The starting design is a nanobody that sits mainly on loops of its target, a GTP cyclohydrolase 1 type 2 homolog from Bacillota.

Target: MKLKNIIDYIEDWAPKSLIDTWDNTGFQIGSEKKDIKSILIALDLDEDILKKAIEDKFDLIITHHPIIFKPLKNIISTNPKEKLILDIIKNDIAVYNAHSNLDLAIGGVNDELAKLLNIKNTINLKEIFKREINGESISYGYGRIGEISETGLEEFIGVIKSSLNIENLILYGSIHKTIRKVAVCGGSGSDFIENAIEGKADLYITADIKYHEAQDAYERGLTLIDVGHFHSEKIILPVIKRYLEKEFKTLSIEVVMQQSLPKKIY

Starting binder: QLQLVESGGGLVQAGGSLRLSCTASGSTDLMGWFRQGPGKEREFVASIWVESGTIYYVDSVKGRFTISRDNAKNTLYLQMNSLKSEDTAVYYCAAIVYRGYRGRPHWGKGTRVTVSS

This is the structural model for those sequences.
């Protein structure tokens, strides 16, 4: 299967027009004419992912986070990321990423996160733009806000942990709160705390929340949960696999749902 | 909070030149210029990556506009030459500070450029 056909199919779901102005998304290493038989899907391209791709002879790595985000001045083996790029090229492995376009896509990161947490009647937490398609105005944006069956926060934390398959999370607020209106944003969503407050969310679930961002939100009555960046976004990886399998029945596709994290809680 | 202060807008004859400036109150990863013409959506004009110096332009300004930056003064410039009436817009300075792969955009208040025929 030609790489171009795979890229075109992904971009039917998550078009380039959805890419954030400041993002570096898409095909980053390789040739569109490459024949693809096997795909490795991961959140990030790190040493372990590359090692697996080489050993198991994968043709294409698909990630959510780009390996080349900021422009490079050099590709030198003494820099760890640049060494990954050298090794990728040496082993004839192609690299594609779907980043902000997949965050915005219908059925993308934020829709999947809301679905897994049973949040209903969702709208975008932060609308970025609208597009007219067949006379209908379609809203694209980051995050989702909607309703759950009213419940205690402690019970809902159990739902979060089981749905995202996580042991730990950070709560900023009272465990004794009753919640109904819930906002979510996969990845680093602290920029949308204001949107969650304006939308009158009882709870906002995201990742990478800083101390003073949490303090401000708490003082303004918003309860926050930090589930971790990886866990809030890893949920899209099986969705990408299933999407590709619907069209490309002969491809061997593997998803990495666990990546090394040099983080320990004592 | 990062603040962006633009200056240098004004009235200029077609074919003329104008230089816009934008001073940032803190560190940035990426800076750029956007513009919004009458009745139009805000559109990208040019950008520069602070560390690498890599520059991008929208096609309609290539060869006429030059973006540059004084790192010591934390100041972004846009040199606009061979101005056309279609360049009439409010020009906004923008900057991004990245946290991993997510950038928080910051906007200036804008400076008006009017190109008379």

Every structure and binding outcome here is computed, and none is measured. Numbering runs sequentially along each chain, without an antibody scheme.

Binder Leu30, Phe34, Ala94 and Ile96 gather around target Trp22, while binder Trp49 lies against target Lys70 and Pro71. From the binder's CDR3 loop, Tyr101 reaches target His65, Pro66, Phe69 and His99. Binder Arg99, Arg102 and Arg104 form salt bridges with target Glu213, Asp103 and Asp191, respectively. Each design is compared with the current lead, initially this one.

## Design 1

Q: Binder Leu30 rests on target Trp22, and binder Ser52 on target Lys73. Are L30F and S52D predicted to improve binding?

A: No, predicted binding is worse, and the pair is dropped. The binder cannot be placed reliably, so contacts cannot explain the loss.

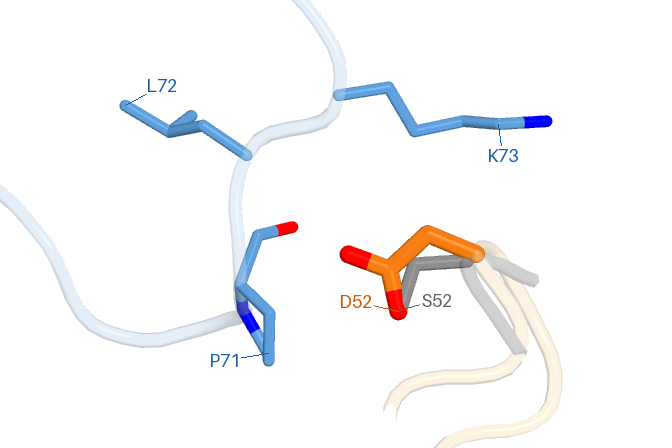
S52D overlaid on the earlier pose near target Pro71, Leu72 and Lys73, with the old side chain gray, the new one orange and target residues blue. In every panel, a dashed line is a polar contact in that particular model; the text goes by what most predictions agree on, which may be fewer bonds.

## Design 2

Q: Binder Arg104 forms a salt bridge with target Asp191. What is the expected outcome of R104G?

A: Probably improved binding, and this becomes the current lead. The pose shifts, and the Gly104 backbone hydrogen-bonds to target Asp20. Binder Trp49 and Ile96 gain contact with target Phe69, though binder Arg99 loses its bonds to target Ser190 and Glu213. Glycine's flexibility may let this version of the loop settle more favorably.

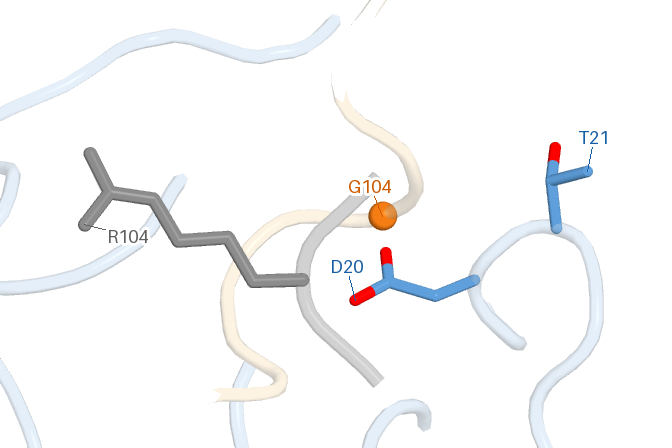
R104G near target Asp20 and Thr21, with the old binder overlaid on the new pose.

## Design 3

Q: Binder Gly32 grazes target Trp22, binder Tyr98 lies on target Phe69 and Lys70, and the binder's Gly103 backbone bonds to target Asp20. Binder Arg102 pairs with target Asp103 and Glu233 and bonds to the target backbone at Gly186 and Ser188. Does predicted binding survive G32F, Y98W, R102Y and G103H intact?

A: No, it is predicted to weaken greatly, and the lead stands. No dependable pose emerges. Losing arginine's charge or crowding the glycine positions could be responsible, but the effects cannot be separated.

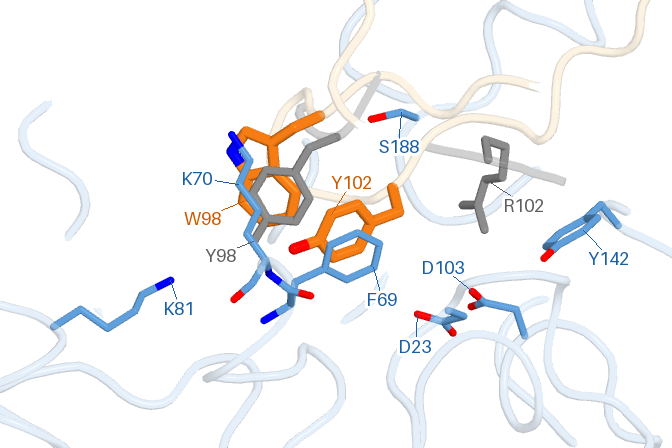
R102Y and Y98W overlaid on the earlier pose near target Phe69, Lys70, Asp103, Tyr142 and Ser188.

## Design 4

Q: Binder Leu30 touches target Trp22, and binder Pro105 touches target Thr21 and Trp22. Are L30R and P105E likely to harm binding?

A: No, they are predicted to be about neutral, and the lead stays. Arg30 keeps the packing and adds a hydrogen bond to the target's Trp22 backbone, while Glu105 sits near the like charge of target Asp20. In the shifted pose, binder Arg99 regains target Glu213, but binder Asp29 loses target Lys70. Gains and losses may cancel.

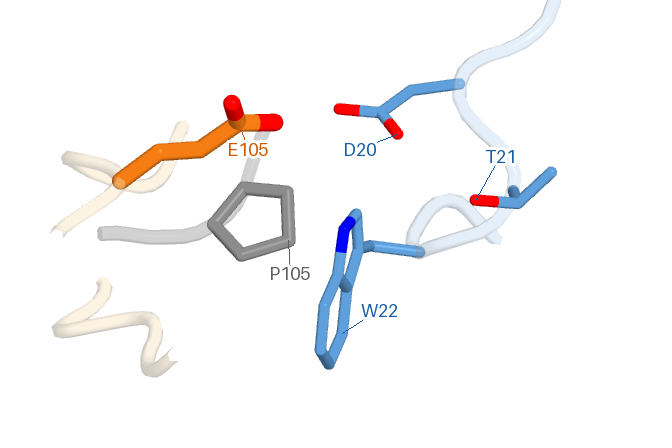
P105E beside target Asp20, Thr21 and Trp22.

## Design 5

Q: Binder Leu30 and Ile96 touch target Trp22, the latter also target Phe69. Binder Gly103 and Gly104 bond through their backbones to target Asp20. Are L30R, I96V, G103P and G104R predicted to improve binding?

A: Yes, predicted binding improves greatly, giving a new lead. The pose shifts, and binder Arg30, Val96, Pro103 and Tyr98 all lie against target Trp22, with Tyr98 also bonding to its backbone. The restored Arg104 pairs with target Asp191. Proline may stiffen the loop in a shape that allows both the packing and the salt bridge, though no mutation can be credited alone.

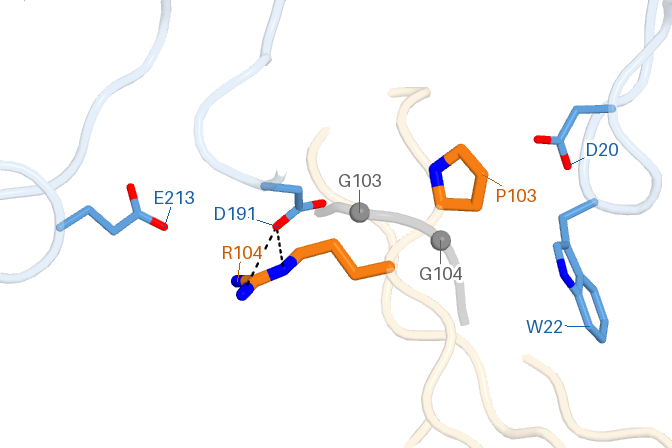
G104R and G103P near target Asp20, Trp22, Asp191 and Glu213, with the old binder overlaid on the new pose.

## Design 6

Q: Binder Trp49 spans target Phe69, Lys70 and Pro71. What is the expected outcome of W49Y?

A: Probably diminished binding, so tryptophan stays. Tyr49 reaches only target Pro71, suggesting that the smaller ring covers too little of this loop. Elsewhere, binder Arg99 loses polar contacts, including its salt bridge with target Glu213.

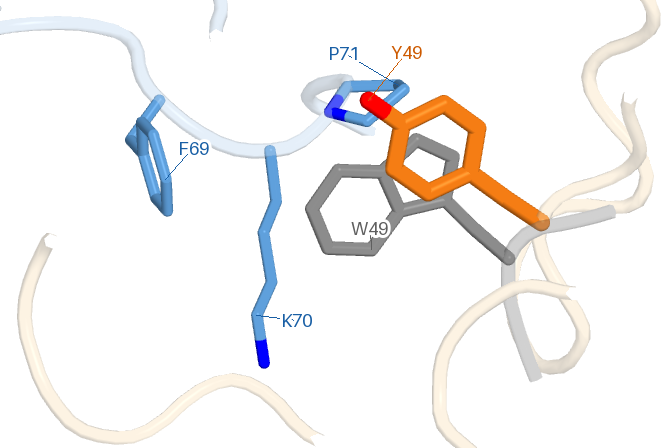
W49Y beside target Phe69, Lys70 and Pro71.

## Design 7

Q: Binder Arg30 and Val96 press against target Trp22, binder Pro105 only brushes it, and binder Ile55 has no lasting target contact. Does predicted binding survive R30Q, I55T, V96A and P105E intact?

A: No, it weakens in the prediction, and the lead stands. Gln30, Ala96 and Glu105 all touch target Trp22, and Glu105 hydrogen-bonds to it while lying near target Asp20. The smaller side chains at binder positions 30 and 96 may enclose the ring less well.

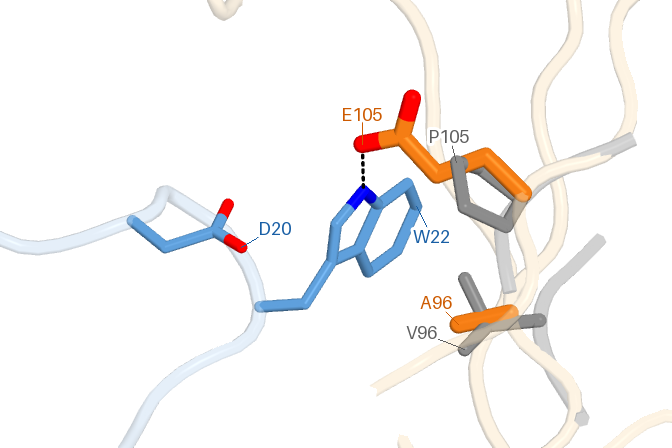
P105E and V96A beside target Asp20 and Trp22.

## Design 8

Q: Binder Arg30 touches target Trp22. Binder Tyr101 nestles among target His65, Pro66, Phe69 and His99, hydrogen-bonding to the Pro66 backbone. Are R30L and Y101M likely to harm binding?

A: Yes, they are predicted to be harmful and are dropped. Both new side chains keep the same packing partners, but Met101 lacks the hydrogen bond. That is a plausible cause, although R30L may contribute.

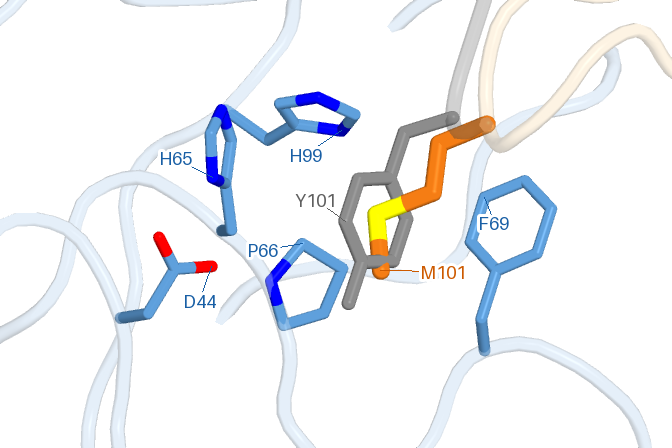
Y101M among target His65, Pro66, Phe69 and His99.

## Design 9

Q: Binder Arg30 and Thr54 touch target Trp22 and Pro71, respectively, and binder Tyr101 fills the pocket by target Pro66. Binder Arg102 contacts target Tyr142, Gly186 and Ser188. Are R30F, T54Y, Y101H and R102S predicted to improve binding?

A: No, predicted binding is far worse, and the lead holds. Phe30 and Tyr54 keep those partners, but His101 retains only target Phe69, and Ser102 merely skims target Ser188 and His229. Shortening these neighboring CDR3 side chains probably costs both packing and hydrogen bonds.

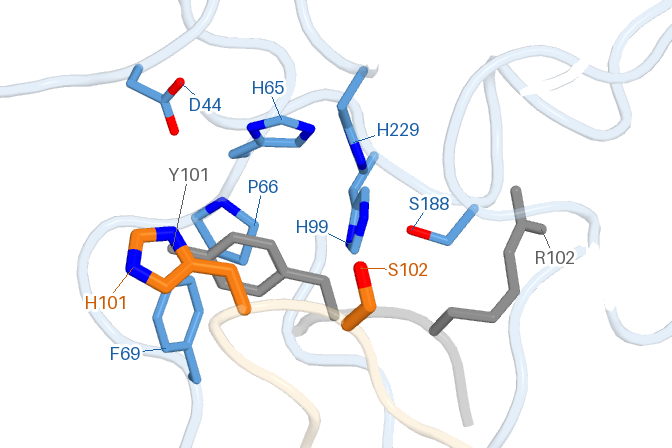
Y101H and R102S near target His65, Pro66, Phe69, His99, Ser188 and His229.

## Design 10

Q: Binder Tyr101 combines ring packing with a hydrogen bond to the target's Pro66 backbone. What is the expected outcome of Y101W?

A: Probably diminished binding, so tyrosine stays. Trp101 still touches target His65, Pro66, Phe69 and His99, but the hydrogen bond is gone. This lone mutation suggests that the pocket rewards tyrosine's hydroxyl as well as its ring.

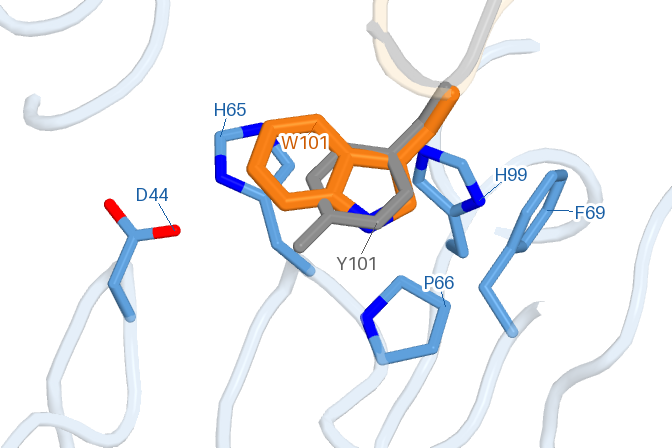
Y101W among target His65, Pro66, Phe69 and His99.

## Design 11

Q: Binder Val96 and Pro103 rest on target Trp22, which binder Pro105 grazes. Binder Arg99 bonds to target Ser190 and Asp208, lies against target Lys210 and pairs with target Glu213. Does predicted binding survive V96L, R99H, P103F and P105Y intact?

A: No, it is predicted to weaken, and the lead stands. In a shifted pose, Leu96 keeps target Trp22, and Phe103 and Tyr105 gain contacts around target Asp20. However, the binder's new His99 has no stable partner, and binder Tyr98 and Tyr101 lose their bonds to the target backbone. The added bulk may displace more useful interactions.

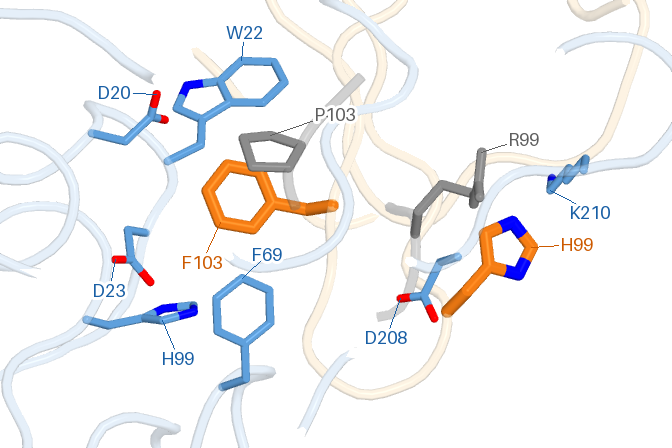
P103F and R99H near target Asp20, Trp22, Asp23, Phe69, Asp208 and Lys210.

## Design 12

Q: Binder Pro105 makes only glancing contact with target Trp22. Is P105Y likely to harm binding?

A: Yes, it is predicted to be harmful and is dropped. Tyr105 hydrogen-bonds to target Asp20 and lies against target Trp22, which binder Ser47 now also meets. These added contacts do not explain the decline.

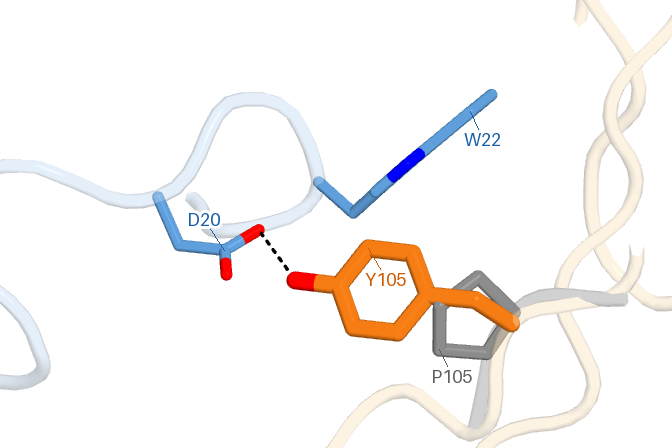
P105Y beside target Asp20 and Trp22.

## Design 13

Q: Binder Ile55 has no persistent target contact, and binder Pro105 just brushes target Trp22. Are I55T and P105E predicted to improve binding?

A: Yes, predicted binding improves, and this becomes the current lead. Glu105 packs against target Trp22 and hydrogen-bonds to it, perhaps outweighing repulsion from target Asp20. Thr55 finds no stable partner, though an indirect effect is possible. Design 7 also carries this pair, which implicates R30Q, V96A or both in its decline.

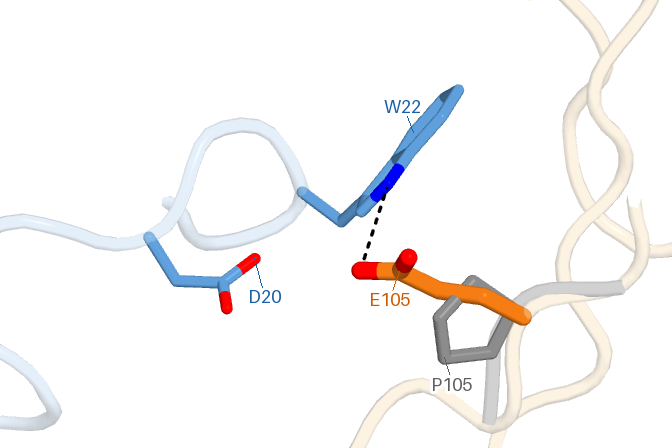
P105E beside target Asp20 and Trp22.

## Design 14

Q: Binder Arg30 now both touches target Trp22 and bonds to its backbone, while binder Ser47 scarcely reaches it. What is the expected outcome of R30F with S47Y?

A: Probably greatly diminished binding, so the lead stays. The prediction gives no trustworthy placement. Phenylalanine cannot make arginine's side-chain hydrogen bonds, and the new rings may crowd target Trp22, but both reasons are tentative.

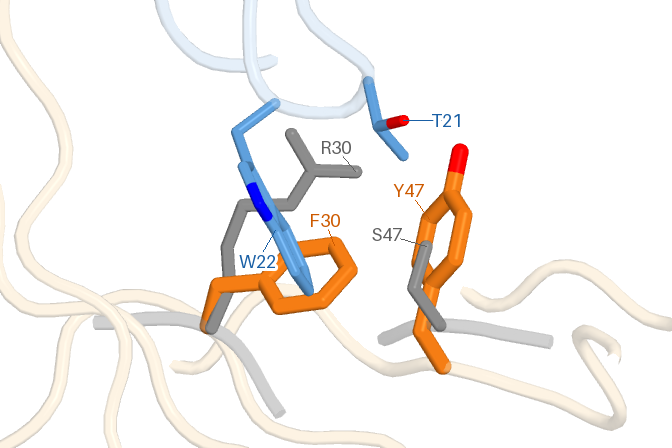
R30F and S47Y near target Thr21 and Trp22.

## Design 15

Q: Binder Ser47 skims target Trp22, and binder Glu51 skims target Lys70 and Lys73. Binder Tyr101 occupies its pocket by target Pro66, and binder Arg104 pairs with target Asp191 and Glu213. Does predicted binding survive S47I, E51Y, Y101D and R104N intact?

A: No, it is predicted to weaken sharply, and all are dropped. There is no reliable pose to inspect. Removing the ring at binder position 101 and the positive charge at 104 are plausible causes.

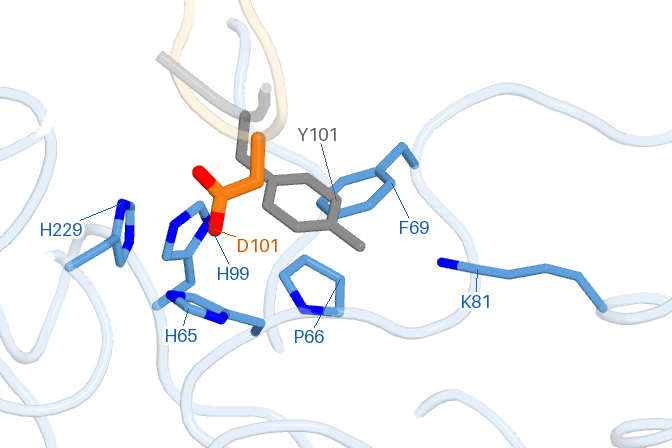
Y101D near target His65, Pro66, Phe69 and His99.

## Design 16

Q: Binder Met31 hardly meets target Trp22, while binder Pro103 rests against it. Are M31L and P103M likely to harm binding?

A: Yes, they are predicted to be harmful, and the lead holds. Leu31 remains peripheral, and Met103 touches target Asp20, Trp22 and Asp23, but binder Trp49 loses target Phe69. Giving up proline's rigidity may cost more than the added contact returns, though M31L could also matter.

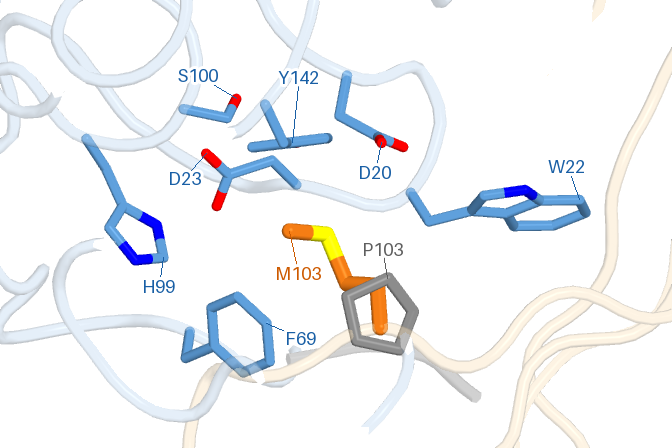
P103M near target Asp20, Trp22, Asp23 and Phe69.

## What the predictions favor

The best design overall is Design 13, which differs from the start by L30R, I55T, I96V, G103P and P105E. Its interface is modelled with confidence, and its predicted binding is far better than the starting design's.

Final binder: QLQLVESGGGLVQAGGSLRLSCTASGSTDRMGWFRQGPGKEREFVASIWVESGTTYYVDSVKGRFTISRDNAKNTLYLQMNSLKSEDTAVYYCAAVVYRGYRPREHWGKGTRVTVSS

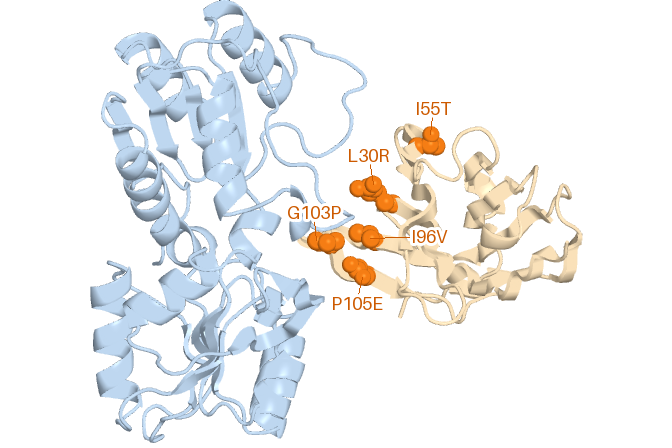
The final complex, with the target pale blue, the binder pale orange and side chains that differ from the start as orange spheres.

The predictions favor a binder that surrounds target Trp22. Binder Phe34, Ala94, Val96 and Pro103 supply nonpolar packing, while binder Arg30, Tyr98 and Glu105 combine packing with hydrogen bonds. Along the target stretch from His65 to Pro71, the preferred binder residues are broad Trp49 and Tyr101, with its ring and hydroxyl. Long, positive side chains appear to suit the polar region, where binder Arg102 bonds to the target backbone at Gly186 and Ser188, and binder Arg104 pairs with target Asp191 and Glu213. Arg104's value seems to depend on the surrounding loop, since glycine is preferred in the starting design.

The clearest mutations to avoid are W49Y, Y101W and P105Y, each predicted to weaken binding alone. Phenylalanine at binder position 30, bulk at 47 and replacement of Arg99 or Arg102 also look unfavorable, though they are tested only in combinations. Overall, the predictions favor preserving close packing and bonds to the target backbone over enlarging side chains to touch more of the target.